# Side-chain choices in a minibinder for an AsnC family regulator

The binder covers a mostly helical surface of a bacterial AsnC family transcriptional regulator, along with neighboring loops and strands. This surface mixes arginines, aromatic rings, small nonpolar side chains and exposed backbone.

Target sequence: MQRDEIQYRILKILQDHPELSQRELAERLGVSVGSAHYSLRALIDKGWVKAGNFARSENKTRYLYKLTPHGVAEKARLARAFLKRKREEHAAIQAEIAALEEELRQSR

Starting binder, 93 residues: MSDEEEDEAYDYLFEFGEKSPNLDELFEDIDFGIDNEEPDRAMALLGLGYKALKEGDKNATPEEFLSKIKDEELREKFKPIFDLMFETYKKAQ

A model of the two together, with the target as the first chain:
Amino acid sequence: MQRDEIQYRILKILQDHPELSQRELAERLGVSVGSAHYSLRALIDKGWVKAGNFARSENKTRYLYKLTPHGVAEKARLARAFLKRKREEHAAIQAEIAALEEELRQSR
Amino acid sequence: MSDEEEDEAYDYLFEFGEKSPNLDELFEDIDFGIDNEEPDRAMALLGLGYKALKEGDKNATPEEFLSKIKDEELREKFKPIFDLMFETYKKAQ
């Protein structure tokens, strides 16, 4: 998975579910937990995500991962770049399908 | 390892990383993959090491956790990370 794609997906997931554990985030991304951890730290270092503790009913605390205003803006930029790339892939797939349909029509 | 133990381990690892700004350089050479759980286990072990230090386990050593990493090449990559973690914690005391 390309780095900008994984960054976009992390920002999208966290915007909706800031309470997810790193393991749960990795499950949603389809990557290893270590990869998710590393990517998350990179986003925090960039100032796109802010981590904070929150208390539960017991003494245990978990981290909450929230997008900063800068992170929201970067998510939008990444979304546009990802959309452009996906449209290019879709066009290439459509061309492949058309070529195969033509080949099969001609051989019949 | 249970899902709750793994979640806790990664929370501690995250906390350690926040206190050690050079940590990311040490992870650059580690190849994380969905089909290879050994790097993930090593990361969790690092988190558990930090937990042991925070809980005051005076018997905790880097070798205790490093010995649980079966892949020798991976163990060598994590050794400086564990050493840094234990050294950093001792200096903070």
């Amino acid at each position: 998975m390309q780095r900008d794609e994984i960054q976009y997906r992390i920002l999208k997931i966290l915007q909706d579910h800031p309470e997810l554990s790193q393991r749960e985030l990795a499950e949603r991304l389809g990557v290893s937990v270590g990869s998710a951890h590393y990517s998350l730290r990179a986003l925090i270092d960039k100032g796109w995500v802010k981590a904070g503790n929150f208390a539960r009913s017991e003494n245990k605390t978990r981290y909450l991962y929230k997008l900063t205003p800068h992170g929201v803006a970067e998510k939008a930029r990444l979304a546009r770049a990802f959309l452009k790339r996906k449209r290019e892939e879709h066009a290439a797939i459509q061309a492949e399908i058309a070529a195969l349909e033509e080949e099969l029509r001609q051989s019949r | 390892m249970s899902d709750e133990e793994e979640d806790e381990a990664y929370d501690y690892l995250f906390e350690f990383g926040e206190k050690s700004p050079n940590l990311d350089e040490l992870f650059e050479d580690i190849d994380f993959g969905i089909d290879n759980e050994e790097p993930d286990r090593a990361m969790a072990l690092l988190g558990l090491g930090y937990k042991a230090l925070k809980e005051g386990d005076k018997n905790a050593t880097p070798e205790e956790f490093l010995s649980k990493i079966k892949d020798e090449e991976l163990r060598e990559k994590f050794k400086p990370i564990f050493d840094l973690m234990f050294e950093t914690y001792k200096k903070a005391q």

All structures and outcomes here are computed predictions, and none has been tested experimentally. Each mutant carries replacements in the binder and is built from, and compared with, the running best.

## Y10F+D24H

How is Y10F+D24H predicted to alter the interaction with the target?

Result: It is enhanced, and this mutant becomes the running best. In binder helix 1, F10 keeps the tyrosine's packing against target V33 and H37, losing a backbone hydrogen bond to target Q22 but reaching target G34.

In helix 2, D24 pairs with target R41 but lies near the like-charged target D45. H24 instead hydrogen-bonds to that aspartate and rests against target Y38, R41 and A42. Relief of repulsion plausibly helps, though neither replacement is tested alone.

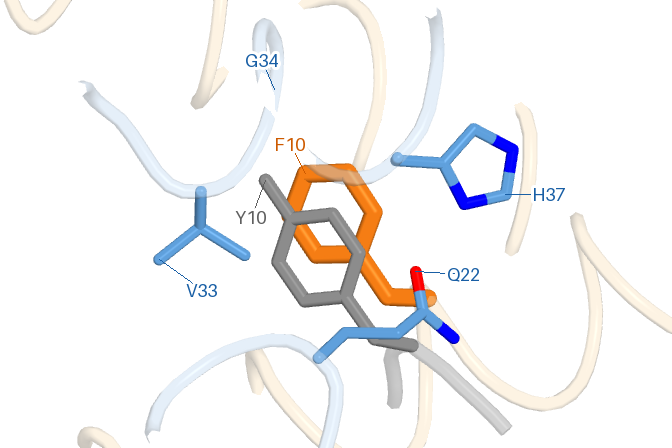
Y10F, with the old side chain in gray, the new one in orange, and target Q22, V33, G34 and H37 in blue. These views use one predicted model apiece and draw its polar contacts as dashes; the discussion ignores those that don't recur across predictions.

## F10H+G17W

Is F10H+G17W predicted to bind worse than the running best?

Result: Yes, far worse, with no reliable bound structure. Histidine makes the ring facing target V33 more polar, while tryptophan adds bulk where the binder's G17 makes a backbone hydrogen bond to target R41. Either could disrupt the fit.

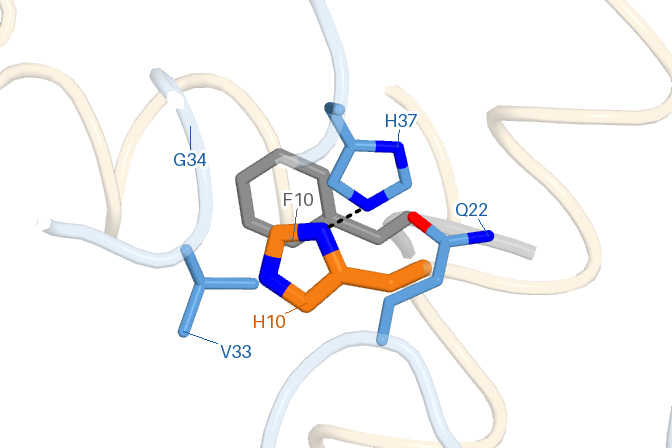
F10H beside target Q22, V33, G34 and H37.

## F14K+H24D

Good or bad for predicted binding: F14K+H24D?

Result: Very bad, and the binder's placement becomes uncertain. In helix 1, F14 occupies a patch that includes target I44, A51, Y63 and Y65. Lysine would bring a charge into these largely nonpolar surroundings, while D24 would return an acid to the vicinity of target D45.

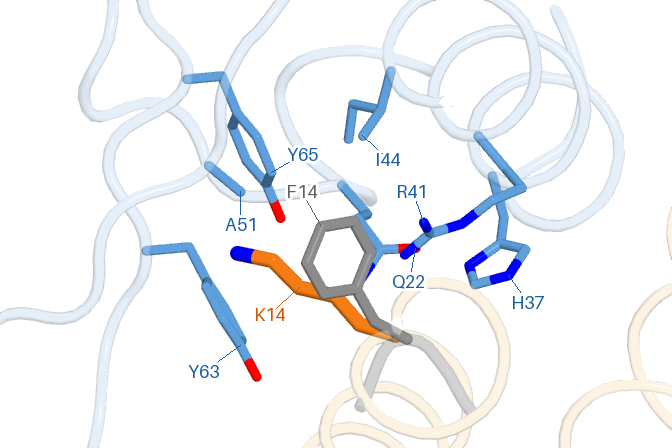
F14K laid onto the earlier design's pose, near target I44, A51, Y63 and Y65.

## F14I+H24D

What does F14I+H24D do to the modelled interaction?

Result: It is greatly diminished, and the binder shifts. I14 touches target Q22, H37 and I44 but lacks the ring's contacts with target R41, A51, Y63 and Y65. D24 regains its salt bridge to target R41 and its awkward proximity to target D45. Lost packing and renewed repulsion may both contribute.

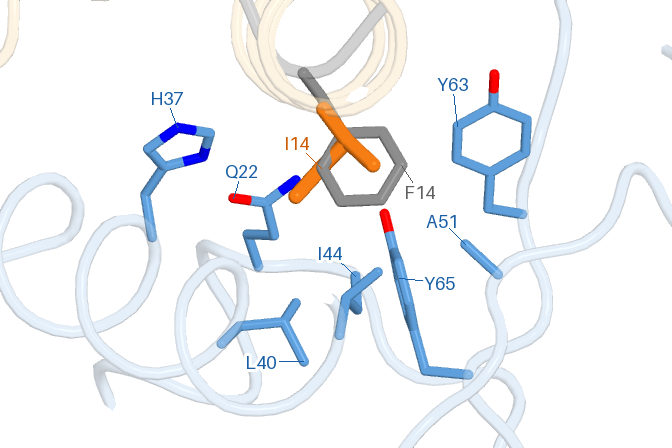
F14I among target Q22, H37, I44, Y63 and Y65.

## F10N+L13S

Is F10N+L13S expected to bind worse than the running best?

Result: Yes, much worse. The binder's F10 and L13 both lie against target H37, and smaller polar side chains probably remove that nonpolar cover. No dependable structure is available to check this.

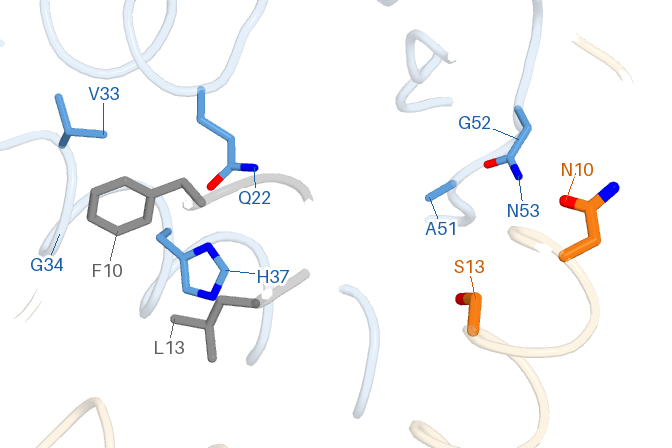
F10N+L13S overlaid on the earlier design's pose, near target Q22, V33, G34 and H37.

## G17T+D40Y

Is G17T+D40Y good or bad for computed binding?

Result: Very bad, leaving the complex unresolved. In binder helix 3, D40 hydrogen-bonds to target S32 and the backbone of target V33 and G34. A carboxylate suits this start of a helix, and tyrosine is unlikely to mimic it. The branched T17 might also crowd target R41.

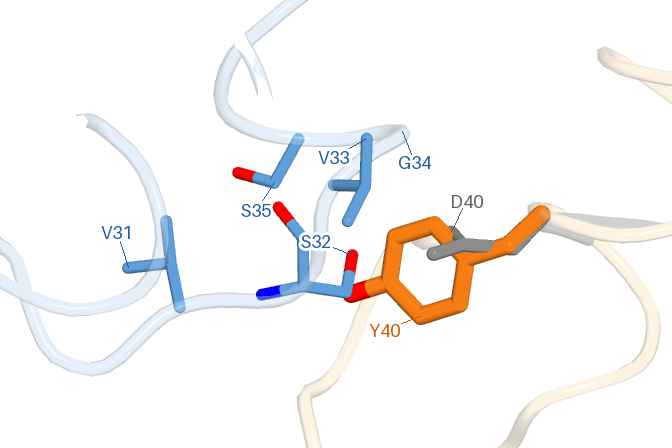
D40Y laid onto the earlier design's pose, beside target S32, V33 and G34.

## L13M+F32L

How does L13M+F32L change the predicted interaction?

Result: It is sharply diminished. M13 still meets target H37. In a binder loop, L32 keeps target G34 and Y38, trading contact with target S35 for a backbone hydrogen bond to target S32. Elsewhere, links from E6 to target R23 and from G17 to target R41 disappear while others form. These mixed changes do not explain so large a drop.

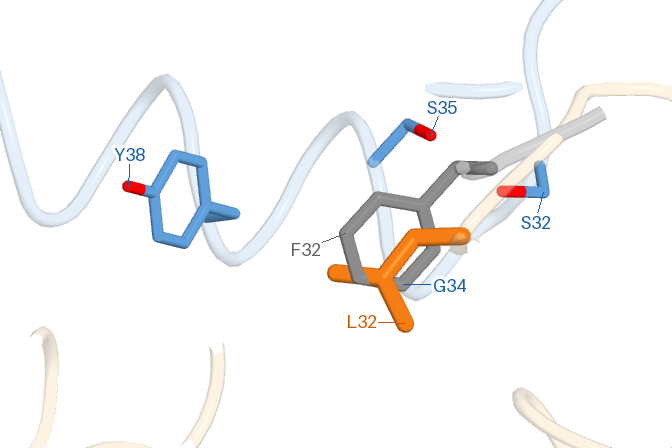
F32L beside target S32, G34, S35 and Y38.

## G17Y+M43H

Is G17Y+M43H worse in predicted binding than the running best?

Result: Yes, far worse, and no trustworthy arrangement emerges. Tyrosine may be too large for the space beside target R41. In helix 3, the flexible M43 lies against target G34 and H37, where a rigid, polar ring may fit poorly.

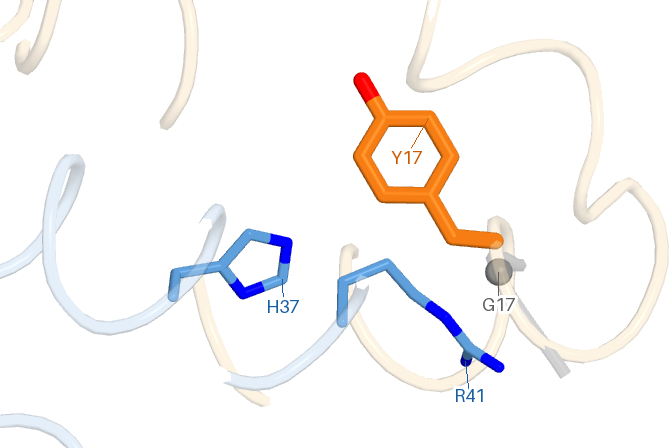
G17Y near target H37 and R41.

## E18L+I34V

Good or bad for modelled binding: E18L+I34V?

Result: Bad. In helix 1, L18 gains contact with target Y63 but gives up the glutamate's salt bridge to target R41. Shortening the loop residue I34 removes its steady contact with target V31. The losses apparently outweigh the new packing.

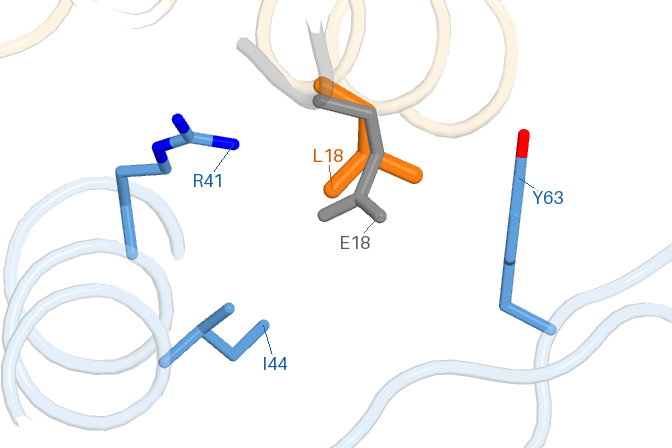
E18L near target R41, I44 and Y63.

## F14L+G17S

How is F14L+G17S expected to alter the interaction?

Result: It is enhanced, and both replacements join the running best. L14 loses target R41 and A51 but retains target H37, I44, Y63 and Y65. The earlier I14 misses both tyrosines, which suggests that shape matters alongside hydrophobicity.

S17 adds a small side chain against target R41. The binder also gains hydrogen bonds to target S21 and Q22, while its E6 and E18 lose salt bridges, so no single change can take the credit.

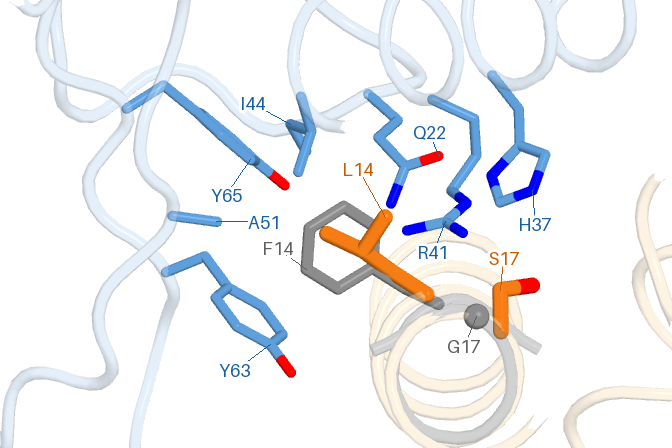
F14L+G17S among target H37, R41, I44, Y63 and Y65.

## D11E+D35G

Is D11E+D35G predicted to bind worse than the running best?

Result: Yes, worse. In helix 1, E11 preserves the contact with target Y63, while loop position 35 loses only a glancing touch on target G30. The binder's F32 also loses target Y38 and a backbone hydrogen bond to target S35, so glycine may be loosening the loop.

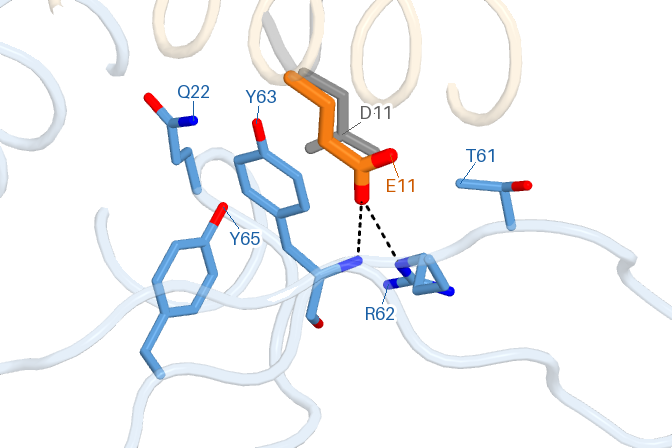
D11E near target R62, Y63 and Y65.

## E15V+M43T

Good or bad for predicted binding: E15V+M43T?

Result: Very bad, with no settled binding mode. In helix 1, E15 only grazes target Y63, whereas M43 covers target G34 and H37. Threonine may fall short of that surface, and both new residues are β-branched, which can weaken helices.

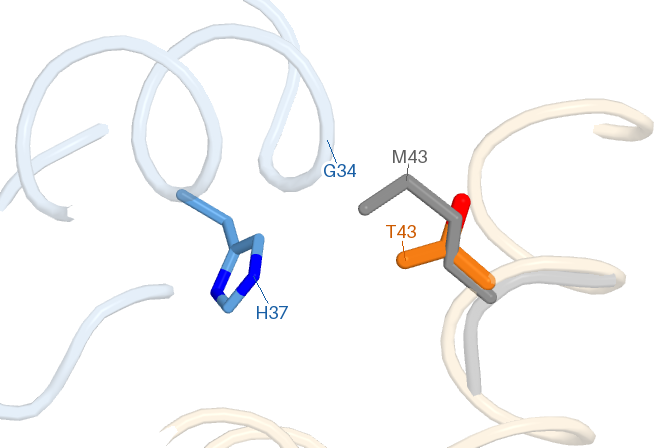
M43T beside target G34 and H37.

## D7W+D40Q

What happens to the computed interaction with D7W+D40Q?

Result: It is greatly diminished, and the binder cannot be placed reliably. In helix 1, D7 hydrogen-bonds to target S21 and forms a salt bridge with target R23, which tryptophan cannot reproduce. Q40 is longer than aspartate and uncharged, so it may suit the backbone of target V33 and G34 less well.

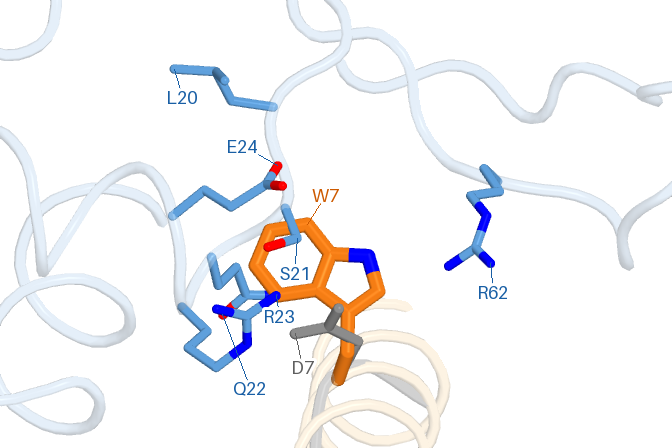
D7W overlaid on the earlier design's pose, near target S21, Q22 and R23.

## H24K+E37Y

Is H24K+E37Y expected to bind worse than the running best?

Result: No, they are comparable, and the running best stays. K24 merely brushes target D45, whereas H24 hydrogen-bonds to target R41 and D45. In helix 3, Y37 keeps the contact with target S32 and adds target V31. The effects may cancel, or both may be small.

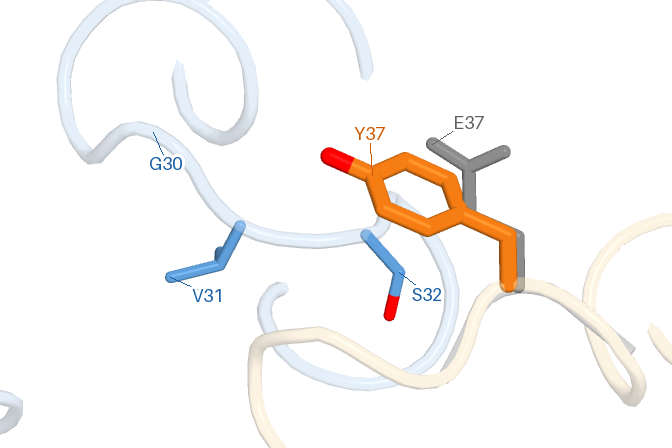
E37Y beside target G30, V31 and S32.

## D3V+F10V

Is D3V+F10V good or bad for modelled binding?

Result: Very bad, without a credible bound structure. Early in helix 1, V3 removes a charge that pairs with target R23. V10 is probably too short to span target Q22, V33 and H37 as phenylalanine does.

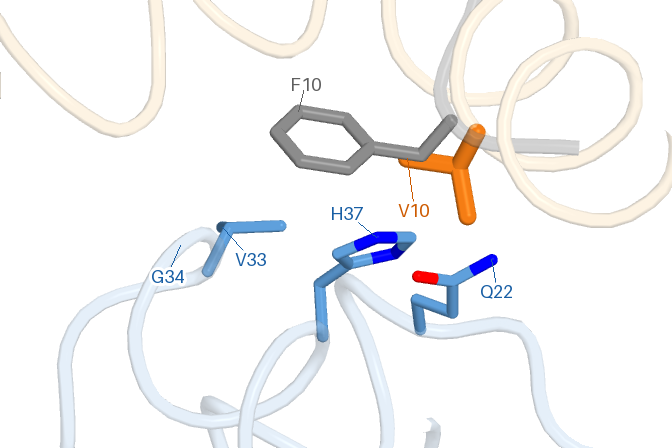
F10V laid onto the earlier design's pose, near target Q22, V33 and H37.

## E6Y+G33R

How does E6Y+G33R alter the predicted interaction?

Result: It is severely diminished, and the geometry is uncertain. E6 in helix 1 rests against target R23, and loop residue G33 skims target S32 and S35. These modest contacts explain little. Losing glycine's flexibility, or making the binder less negative near target arginines, could be responsible.

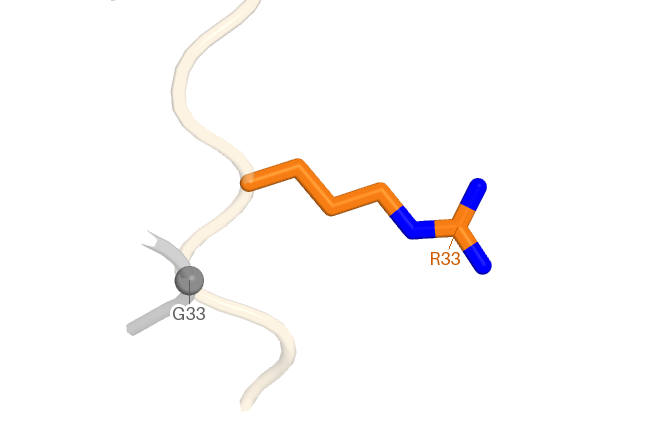
G33R overlaid on the earlier design's pose, with no target residue close enough to draw.

## F10L+H24D

Is F10L+H24D worse in computed binding than the running best?

Result: Yes, far worse, with no dependable placement. Leucine stays nonpolar but offers no flat ring to target V33 and H37. D24 again risks repulsion from target D45, so the cost of losing the ring cannot be separated out.

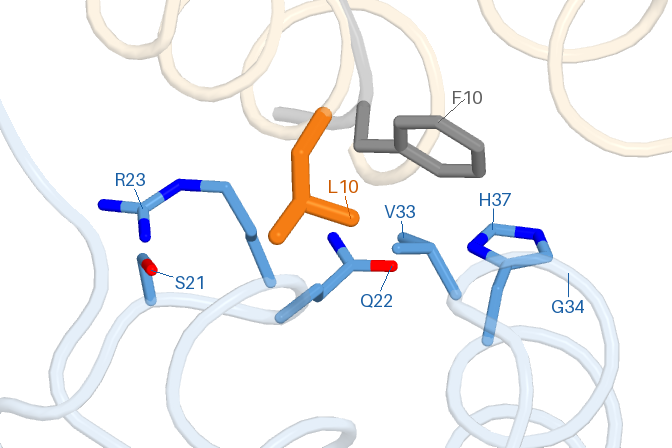
F10L laid onto the earlier design's pose, beside target Q22, V33 and H37.

## E18M+E28K

Good or bad for predicted binding: E18M+E28K?

Result: Good, and this mutant becomes the running best. Where E18 hardly reaches target Y63, M18 settles against target A51 and Y63, a plausible home for a flexible nonpolar chain. The earlier L18 also reaches that tyrosine, but it costs a salt bridge and comes with I34V.

In helix 2, K28 lightly touches target Y38, whereas E28 has no steady contact. S17 gains a hydrogen bond to target R41 and H24 regains target Y38, so the benefit may be shared.

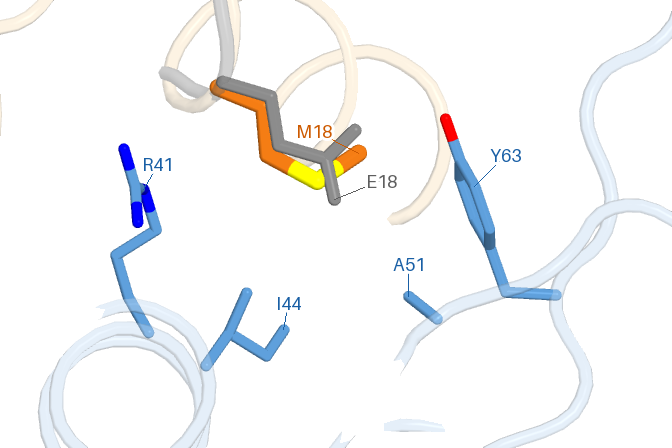
E18M among target R41, I44, A51 and Y63.

## D7Q+S17N

How is D7Q+S17N predicted to affect the interaction?

Result: It is greatly diminished. Q7 still touches target S21 but loses the hydrogen bond to it and the salt bridge to target R23. N17 hydrogen-bonds to target H37 instead of target R41. Weaker ties to both arginines probably contribute.

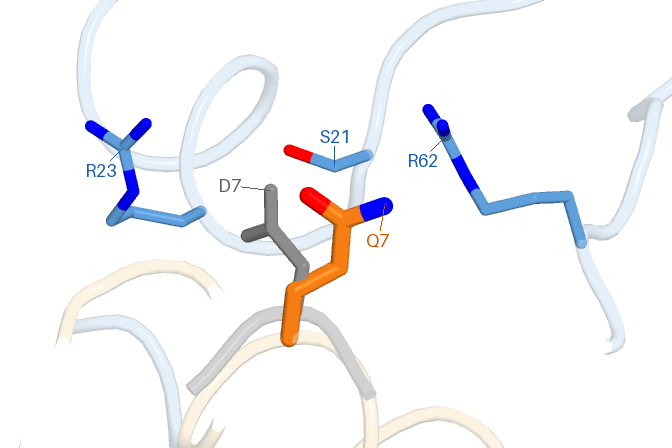
D7Q near target S21, R23 and R62.

## Y10F+F14L+G17S+E18M+D24H+E28K

The overall best design carries these replacements. It is predicted to bind far better than the start, and its interface is modelled with confidence.

Final binder: MSDEEEDEAFDYLLEFSMKSPNLHELFKDIDFGIDNEEPDRAMALLGLGYKALKEGDKNATPEEFLSKIKDEELREKFKPIFDLMFETYKKAQ

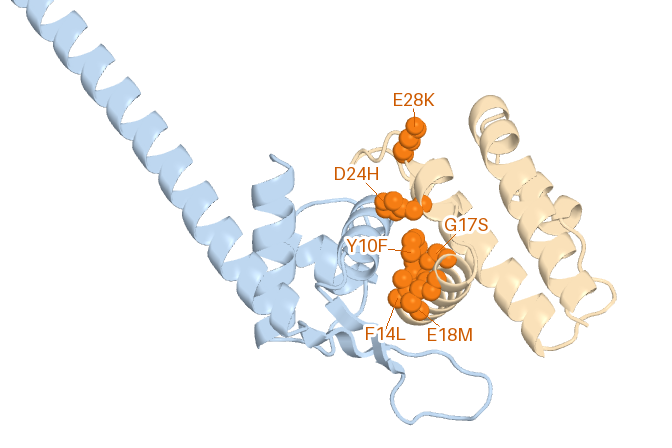
The final complex, with the target in pale blue, the binder in pale orange and side chains that differ from the start as orange spheres.

## What this target wants from a binder

The replacements come in pairs, so preferences at single positions are inferences. Binder helix 1 carries most of the interface. There the predictions favor acids at positions 3 and 7 for target R23, phenylalanine at 10 over target V33 and H37, and leucine at 13 beside it. They also favor leucine at 14 and methionine at 18 around target Y63, and a small serine at 17 to bond with target R41.

Elsewhere, the favored binder sets H24 and F27 against target Y38, F32 and I34 along the stretch from target V31 to S35, D40 at the backbone of target V33 and G34, and M43 against target H37.

The predictions argue against smaller or more polar residues at binder position 10, lysine or isoleucine at 14, anything larger than serine at 17, and polar replacements at 43. They also disfavor giving up the binder's D7 or D40, or placing an acid beside target D45.